The target is an ArsC/Spx/MgsR family protein from Streptococcus: MSKEDTQVIDALYSEKNDLTIYHNQSCSKSLAVLELLREAGYEPRVINYLTETPSPAELASLGLNAKDLLRRTDQLYTDLELSDDLSDQEIFTLLAEHPSLIERPIVVYKGQALICRPPERVWELVQKK

The starting binder is a nanobody, numbered sequentially along its chain: EVQLVESGGGVVQPGGSLRLSCAASGSSFIPLAMAWYRQAPGKQRELVALIIFLGGTKSADSVKGRFTISRVNAKDTVYLQMNSLRPEDTALYYCYMLVWQDDGFRSYWGQGTLVTVSS

Modelled complex:
Amino acid sequence: MSKEDTQVIDALYSEKNDLTIYHNQSCSKSLAVLELLREAGYEPRVINYLTETPSPAELASLGLNAKDLLRRTDQLYTDLELSDDLSDQEIFTLLAEHPSLIERPIVVYKGQALICRPPERVWELVQKK
Amino acid sequence: EVQLVESGGGVVQPGGSLRLSCAASGSSFIPLAMAWYRQAPGKQRELVALIIFLGGTKSADSVKGRFTISRVNAKDTVYLQMNSLRPEDTALYYCYMLVWQDDGFRSYWGQGTLVTVSS
């Protein structure tokens, strides 16, 4: 990682809000993480990714492993009969077209992102007050 | 696989203007940011201006108000408009691009374009 890479990546991360959750109201783990944050005194920015779907560039900018973002257990994934060797670009495009396949919840804090499954993983990223 | 081609460098008098351009080509990448760096003889390479494609722009204090980075809509091409040029702006100017490719962040550099400001 070059000095210039670090400088530009840091700038990329500084464009994000301090605390954000990509949330699904119908997911018990997503609700649990949102409740944990609010009980601890945080007010996260809530993104309903099913209606405010992130672009491939937005998903890539999270810096997460693309294969971890893809919900392989969803019936839609099975119905699409996709190859097991999708590139990251193909995965991000798929998730932007079919946001129900995005693994959730995703919490972003100070530019770093984490899939909080189980919900308590949120404390790996955010300080419990 | 990704290539950056700079153009627009040259010799100009103090107070003059130049516009640098950088065009990216290639496939299978997601562009995230582009920047211009410069290196004068005997000095370390320094950031001049940066554009984050999903965000805003930033520039070094030494060029603020004189240099503007911009992007051609929906293309992987950026410009650096350099106004009110000074002898201390003389340097080799490099295009830089940050992308997501394969399994992570990747960066690419152009070969550089020389800007000379002399009376």
């Amino acid at each position: 990682m070059s000095k210039e890479d670090t400088q530009v990546i840091d700038a990329l991360y500084s464009e994000k809000n301090d605390l954000t959750i990509y949330h699904n109201q119908s997911c018990s783990k997503s609700l649990a993480v949102l409740e944990l944050l609010r009980e601890a005194g945080y007010e996260p920015r809530v993104i309903n990714y099913l209606t405010e779907t992130p672009s491939p560039a937005e998903l890539a900018s999270l810096g997460l492993n693309a294969k971890d973002l893809l919900r392989r257990t969803d019936q839609l994934y099975t119905d699409l009969e996709l190859s097991d060797d999708l590139s990251d670009q193909e995965i991000f495009t798929l998730l932007a077209e079919h946001p129900s396949l995005i693994e959730r919840p995703i919490v972003v804090y100070k530019g770093q992102a984490l899939i909080c499954r189980p919900p308590e993983r949120v404390w790996e990223l955010v300080q419990k007050k | 696989e990704v290539q950056l081609v700079e153009s627009g460098g040259g010799v100009v008098q103090p107070g003059g203007s130049l516009r640098l351009s950088c065009a990216a080509s290639g496939s299978s990448f997601i562009p995230l940011a582009m920047a211009w760096y410069r290196q004068a003889p005997g000095k370390q390479r320094e950031l001049v201006a940066l554009i984050i494609f999903l965000g805003g722009t930033k520039s070094a204090d030494s060029v603020k108000g004189r240099f503007t980075i911009s992007r051609v809509n929906a293309k992987d091409t950026v410009y650096l408009q350099m106004n009110s040029l000074r002898p201390e702006d003389t340097a080799l100017y490099y295009c830089y691009m940050l992308v997501w490719q394969d399994d992570g962040f990747r960066s690419y550099w152009g070969q550089g374009t020389l800007v000379t400001v002399s009376s």

All structures and changes in binding described here are computed predictions, unconfirmed by measurement.

Q: Could threonine in place of Tyr96 and proline in place of Leu98, both in the binder's CDR3, give a tighter hold?

A: No, a far looser hold is predicted, with no reliable pose. Tyr96 hydrogen-bonds to target Asp5 and rests on Val8, while Leu98 covers target Val8 and Ile9. Threonine probably cannot reach as far, and proline may distort the backbone. The starting design remains the parent sequence, the best so far.

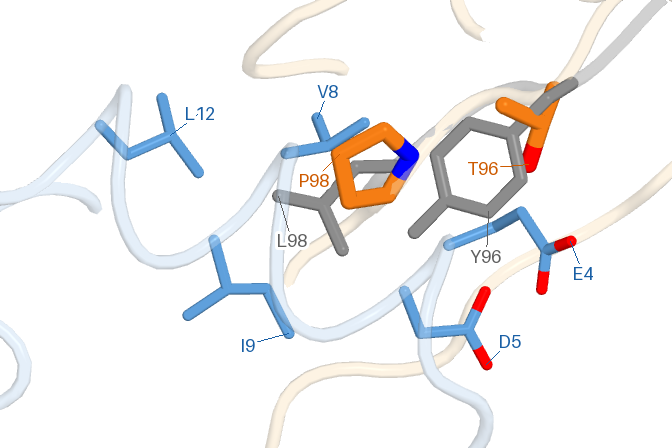
Thr96 and Pro98 near target Asp5, Val8 and Ile9, with old side chains gray, new ones orange and target residues blue. Dashes in these pictures mark polar contacts in a single prediction; only those that persist from model to model count as bonds in the text.

Q: With lysine in place of Ser28 in CDR1 and glutamate in place of Tyr96, how does the binder compare with the parent sequence?

A: It is predicted to bind far worse, and its placement is uncertain. Ser28 touches target Gln89 through its backbone, which lysine could also offer. The likelier culprit is glutamate, trading an aromatic ring for negative charge near target Asp5. Both are dropped.

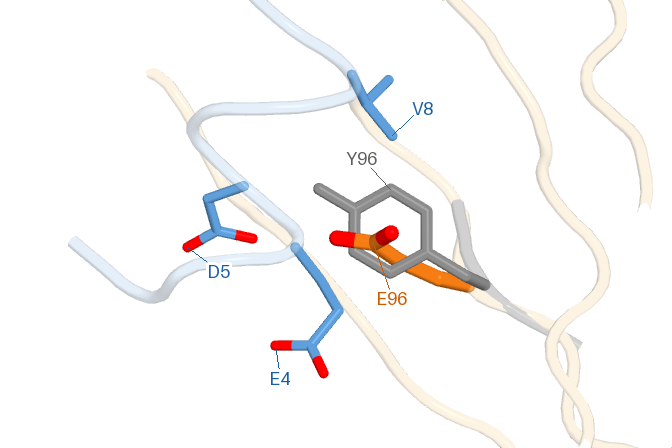
Glutamate at 96, laid onto the parent's pose near target Glu4, Asp5 and Val8.

Q: Do asparagine in place of Ile52 in CDR2 and serine in place of Asp102 in CDR3 make the binder stickier?

A: No, it is predicted to be about equally sticky. Ile52 lies against target Ala11, Leu12 and Glu15; asparagine keeps only Leu12, but binder Leu50 picks up Ala11, perhaps compensating. Either residue at 102 merely grazes target Asp88. The parent sequence stands.

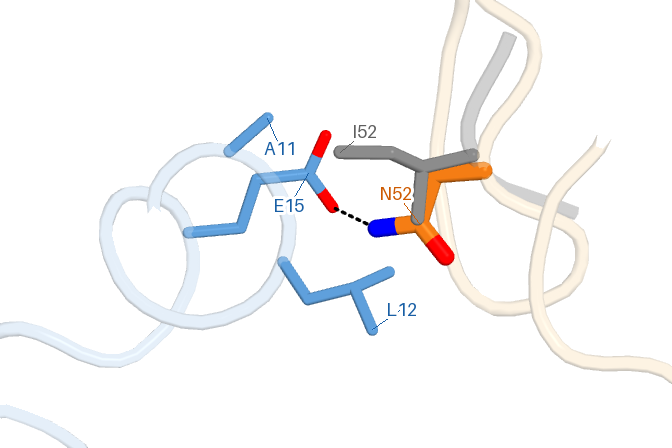
Asparagine at 52 beside target Ala11, Leu12 and Glu15.

Q: What is the verdict on valine in place of Ser28 and phenylalanine in place of Leu32, both in CDR1: tighter, looser or the same?

A: Looser, by prediction, so neither stays. Phenylalanine reaches target Leu12, Ser61 and Gly63, where leucine made little contact. However, the hydrogen bonds from position 28 to target Gln89 and from binder Trp100 to target Asp88 disappear. The larger ring may nudge its neighbours aside.

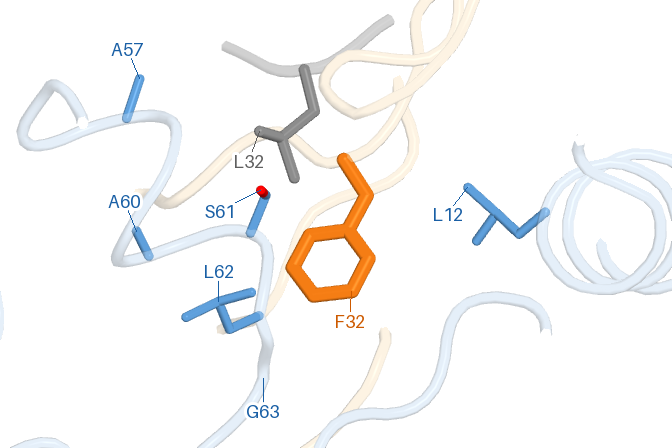
Phenylalanine at 32 among target Leu12, Ser61 and Gly63.

Q: What happens to binding with phenylalanine in place of Ile30 in CDR1 and glutamate in place of Leu98?

A: It likely falls steeply, and no dependable pose emerges. Ile30 nestles among target Pro56, Ala57, Ala60, Gln89 and Phe92, where a ring may not fit. Glutamate would bring charge to the nonpolar target Val8 and Ile9. Either could be responsible, and both are discarded.

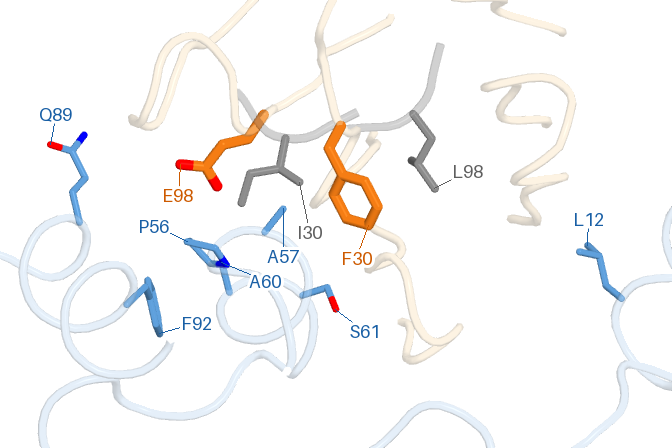
Phe30 and Glu98 with target Leu12, Pro56, Ala57 and Phe92.

Q: Could histidine in place of Phe105 in CDR3 tighten the hold?

A: No, the predicted hold stays similar. Phenylalanine lies against target Ile9, Leu12 and Tyr13. Histidine gives up Leu12 but adds a hydrogen bond to Tyr13, suggesting that a polar ring also suits this spot. The parent sequence keeps Phe105.

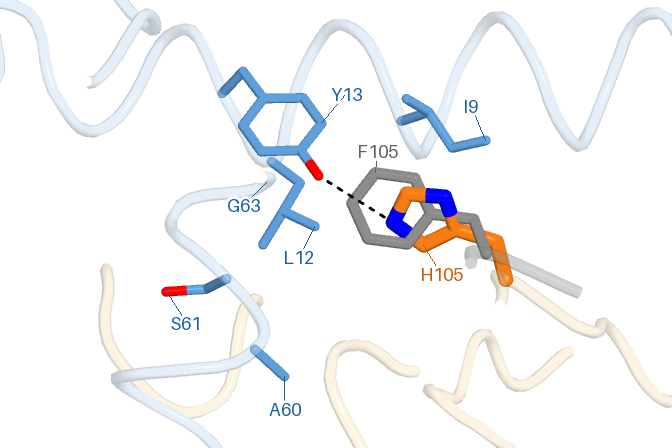
Histidine at 105 beside target Ile9, Leu12 and Tyr13.

Q: With glycine in place of Ile52 and glutamate in place of Gln101 in CDR3, how does the binder compare with the parent sequence?

A: It is predicted to bind worse, without a trustworthy pose. Gln101 has no lasting target contact, so suspicion falls on position 52. Asparagine there still reached target Leu12, whereas glycine has no side chain to do so. Neither is kept.

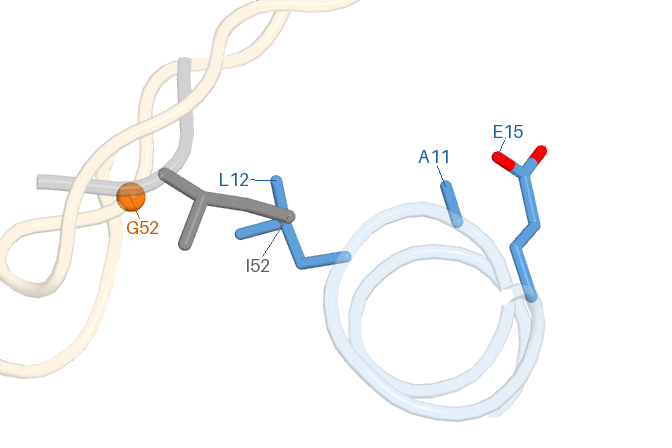
Glycine at 52 opposite target Ala11, Leu12 and Glu15.

Q: Do alanine in place of Gly55 in CDR2 and serine in place of Asp103 in CDR3 make the binder stickier?

A: No, predicted stickiness is about equal. Both positions go from glancing contact to something firmer: alanine meets target Glu15, and serine's backbone hydrogen-bonds to target Asp88. Binder Lys58 also pairs with Glu15, but Phe105 leaves target Tyr13, perhaps offsetting the gains. The parent sequence is unchanged.

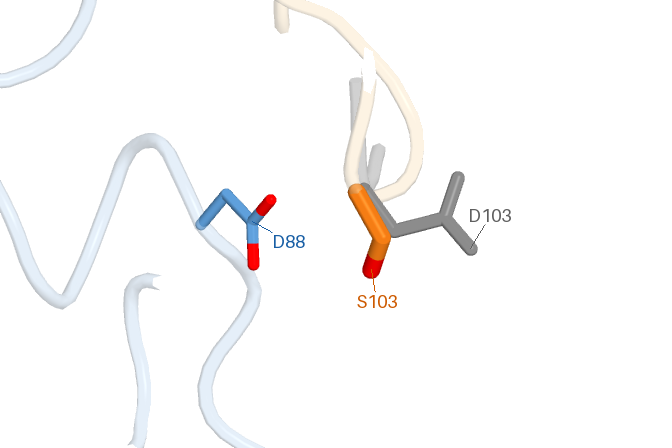
Serine at 103 next to target Asp88.

Q: Tighter, looser or the same with serine in place of Leu54 in CDR2 and arginine in place of Ser107 in CDR3?

A: Tighter, the prediction says. Arginine turns serine's hydrogen bond with target Asp5 into a salt bridge. Ser54 loses leucine's contact with target Ala57 but keeps Glu58, an acidic neighbour that may prefer a small polar group. Credit cannot be divided, and both enter the parent sequence.

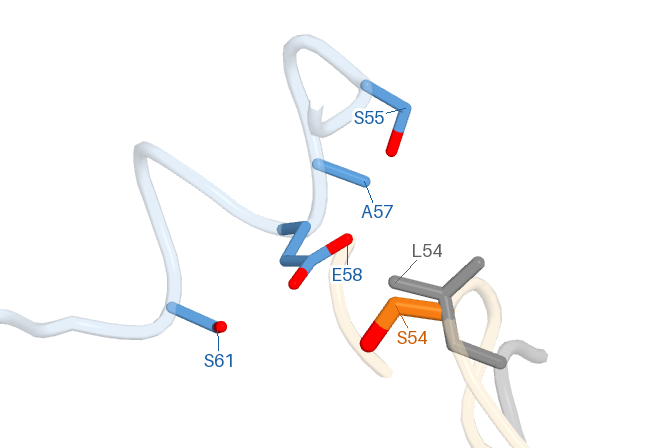
Serine at 54 near target Ala57 and Glu58.

Q: What happens to binding with glycine in place of Asp102?

A: It likely goes up. Aspartate only brushed target Asp88, whereas glycine's backbone hydrogen-bonds with target Gln89, including its main chain. Binder Trp100 loses its bond to Asp88, apparently an affordable loss. Since serine at 102 brought no gain in its earlier pairing, glycine's flexibility may matter more than removing the charge. Gly102 is carried forward.

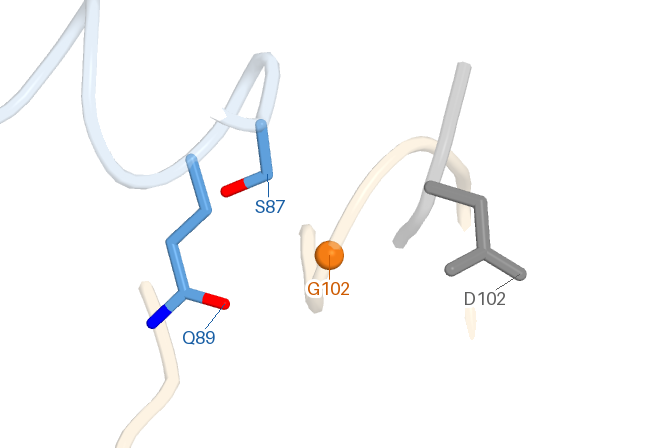
Glycine at 102 beside target Ser87 and Gln89.

Q: Could glycine in place of Ile30 and tryptophan in place of Tyr96 give a tighter hold?

A: No, the predicted hold is far looser, with no settled pose. Glycine would vacate the patch around target Pro56 and Phe92. Tryptophan is aromatic but bulkier, and lacks tyrosine's hydroxyl for bonding to target Asp5. Both are set aside.

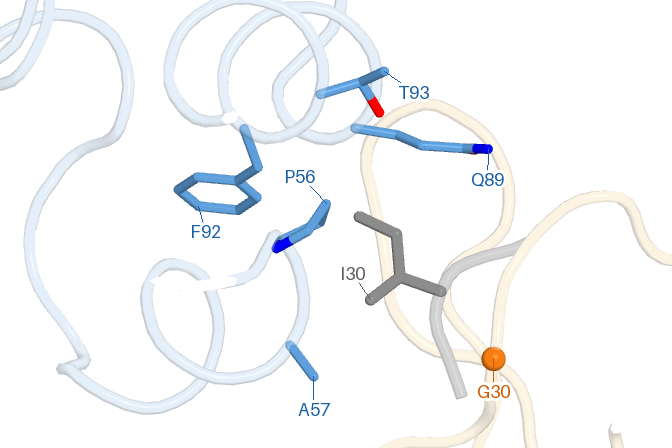
Glycine at 30, laid onto the parent's pose near target Pro56, Ala57, Gln89 and Phe92.

Q: With asparagine in place of Asp103 and serine in place of Arg107, how does the binder compare with the parent sequence?

A: It is predicted to bind better. Asp103 now sits against target Ser87 and hydrogen-bonds to the backbone of Asp88, uncomfortably near that residue's negative charge. Asparagine keeps these contacts without the repulsion, plausibly explaining the gain, and binder Gly102 adds a backbone bond to Asp88. Ser107 returns to hydrogen-bonding with target Asp5, so the salt bridge seems dispensable. Both join the parent sequence.

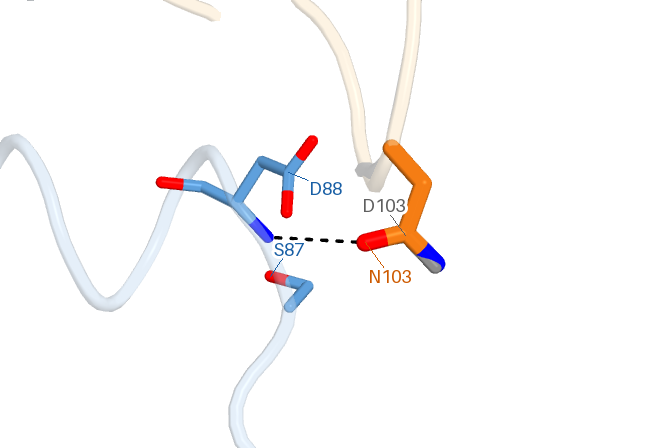
Asparagine at 103 against target Ser87 and Asp88.

Q: Does arginine in place of Gly56 in CDR2 make the binder stickier?

A: No, it is predicted to be far less sticky. Glycine's backbone hydrogen-bonds to target Glu15; arginine bonds to the backbone of target Ala11 instead. Binder Ser54 leaves target Glu58, and Gly102 loses its bond to Asp88. The loop may depend on glycine's small size or backbone freedom, so Gly56 stays.

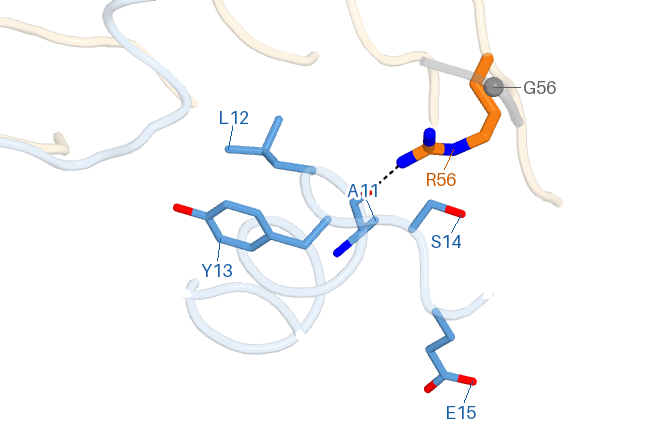
Arginine at 56 near target Ala11 and Glu15.

Q: Tighter, looser or the same with aspartate in place of Leu32 and tyrosine in place of Asn103?

A: Far looser in the prediction, and the binder shifts. Position 32 leaves target Ala57 for Leu12 and a salt bridge with Arg38, close to the like-charged Glu43. Tyr103 loses asparagine's grip on target Ser87 and Asp88, and binder Ile30 comes off Pro56 and Ala57. The new salt bridge probably just reflects the displacement. Neither mutation is retained.

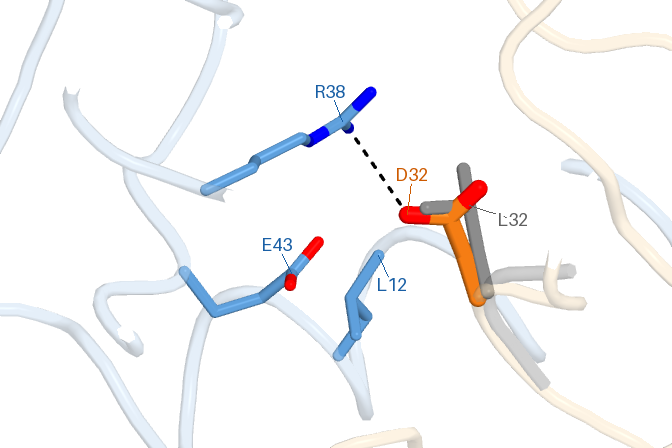
Aspartate at 32 near target Leu12, Arg38 and Glu43, with the old binder laid onto the new pose.

Q: What happens to binding with arginine in place of both Leu50 in CDR2 and Tyr96?

A: It likely drops sharply, leaving no credible pose. Leu50 touches target Ala11, a poor partner for a long charged chain. Arginine at 96 might pair with target Glu4 or Asp5, but would sacrifice the ring resting on Val8. The parent sequence stands.

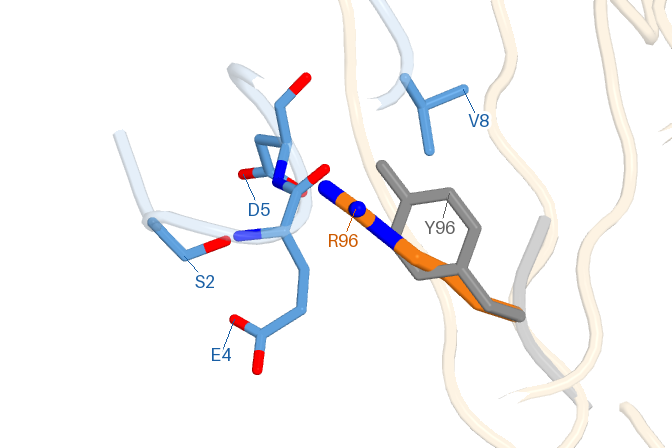
Arginine at 96, laid onto the parent's pose near target Glu4, Asp5 and Val8.

Q: Could serine in place of Gly56 and glutamate in place of Ser107 tighten the hold?

A: No, a far looser hold is predicted, and the pose moves. Ser56 still bonds to target Glu15, but Glu107 replaces the hydrogen bond to target Asp5 with likely repulsion. Binder Tyr37 and Arg45 lose their links to target Gln7 and Glu4. Losing Gly56 may also contribute, and both are rejected.

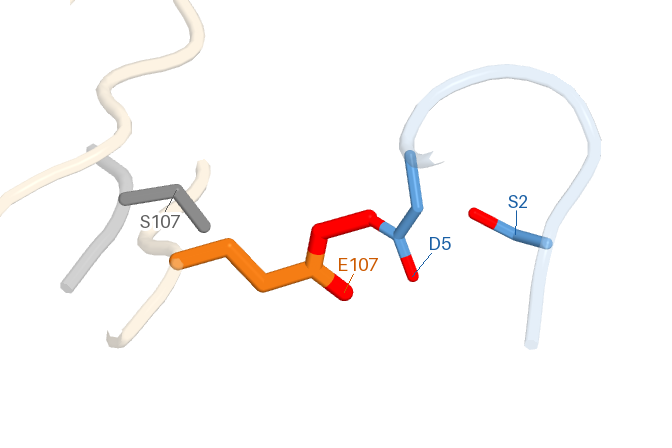
Glutamate at 107 near target Ser2 and Asp5.

The best design carries Ser54, Gly102 and Asn103, and is predicted to bind far better than the start, with a confidently modelled interface: EVQLVESGGGVVQPGGSLRLSCAASGSSFIPLAMAWYRQAPGKQRELVALIIFSGGTKSADSVKGRFTISRVNAKDTVYLQMNSLRPEDTALYYCYMLVWQGNGFRSYWGQGTLVTVSS

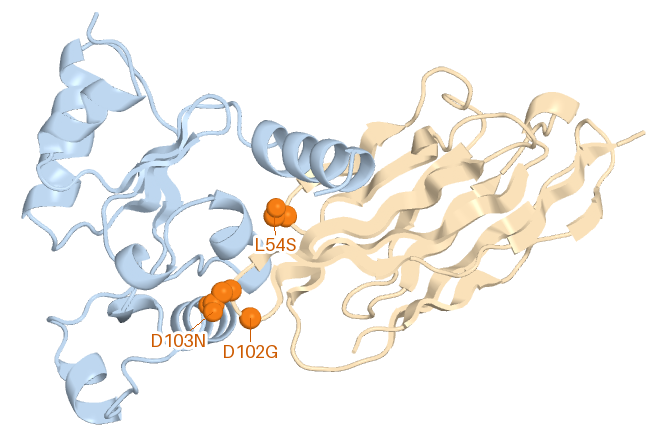
The whole final complex, target pale blue and binder pale orange, with side chains that differ from the start as orange spheres.

The predictions favor a binder that covers this target's nonpolar patches and respects its acidic residues. Along the target's first helix, Tyr96 and Leu98 cover Val8 and Ile9, and a ring at 105 meets Tyr13. Framework Tyr37 and Arg45 engage target Gln7 and Glu4, while serine or arginine at 107 serves Asp5. Ile30 and Trp100 contact the patch around target Phe92. Every step replacing Ile30, Tyr96 or Leu98 fares far worse, though always with a second mutation present.

At the edges, the predictions favor glycine at 56 and 102 for backbone bonds to target Glu15, Asp88 and Gln89, and small neutral polar side chains at 54 and 103. They argue against negative charge facing target Asp5 or Asp88, charge on the nonpolar patches, extra bulk at 32, 56 or 103, and stripping the side chain from 30 or 52.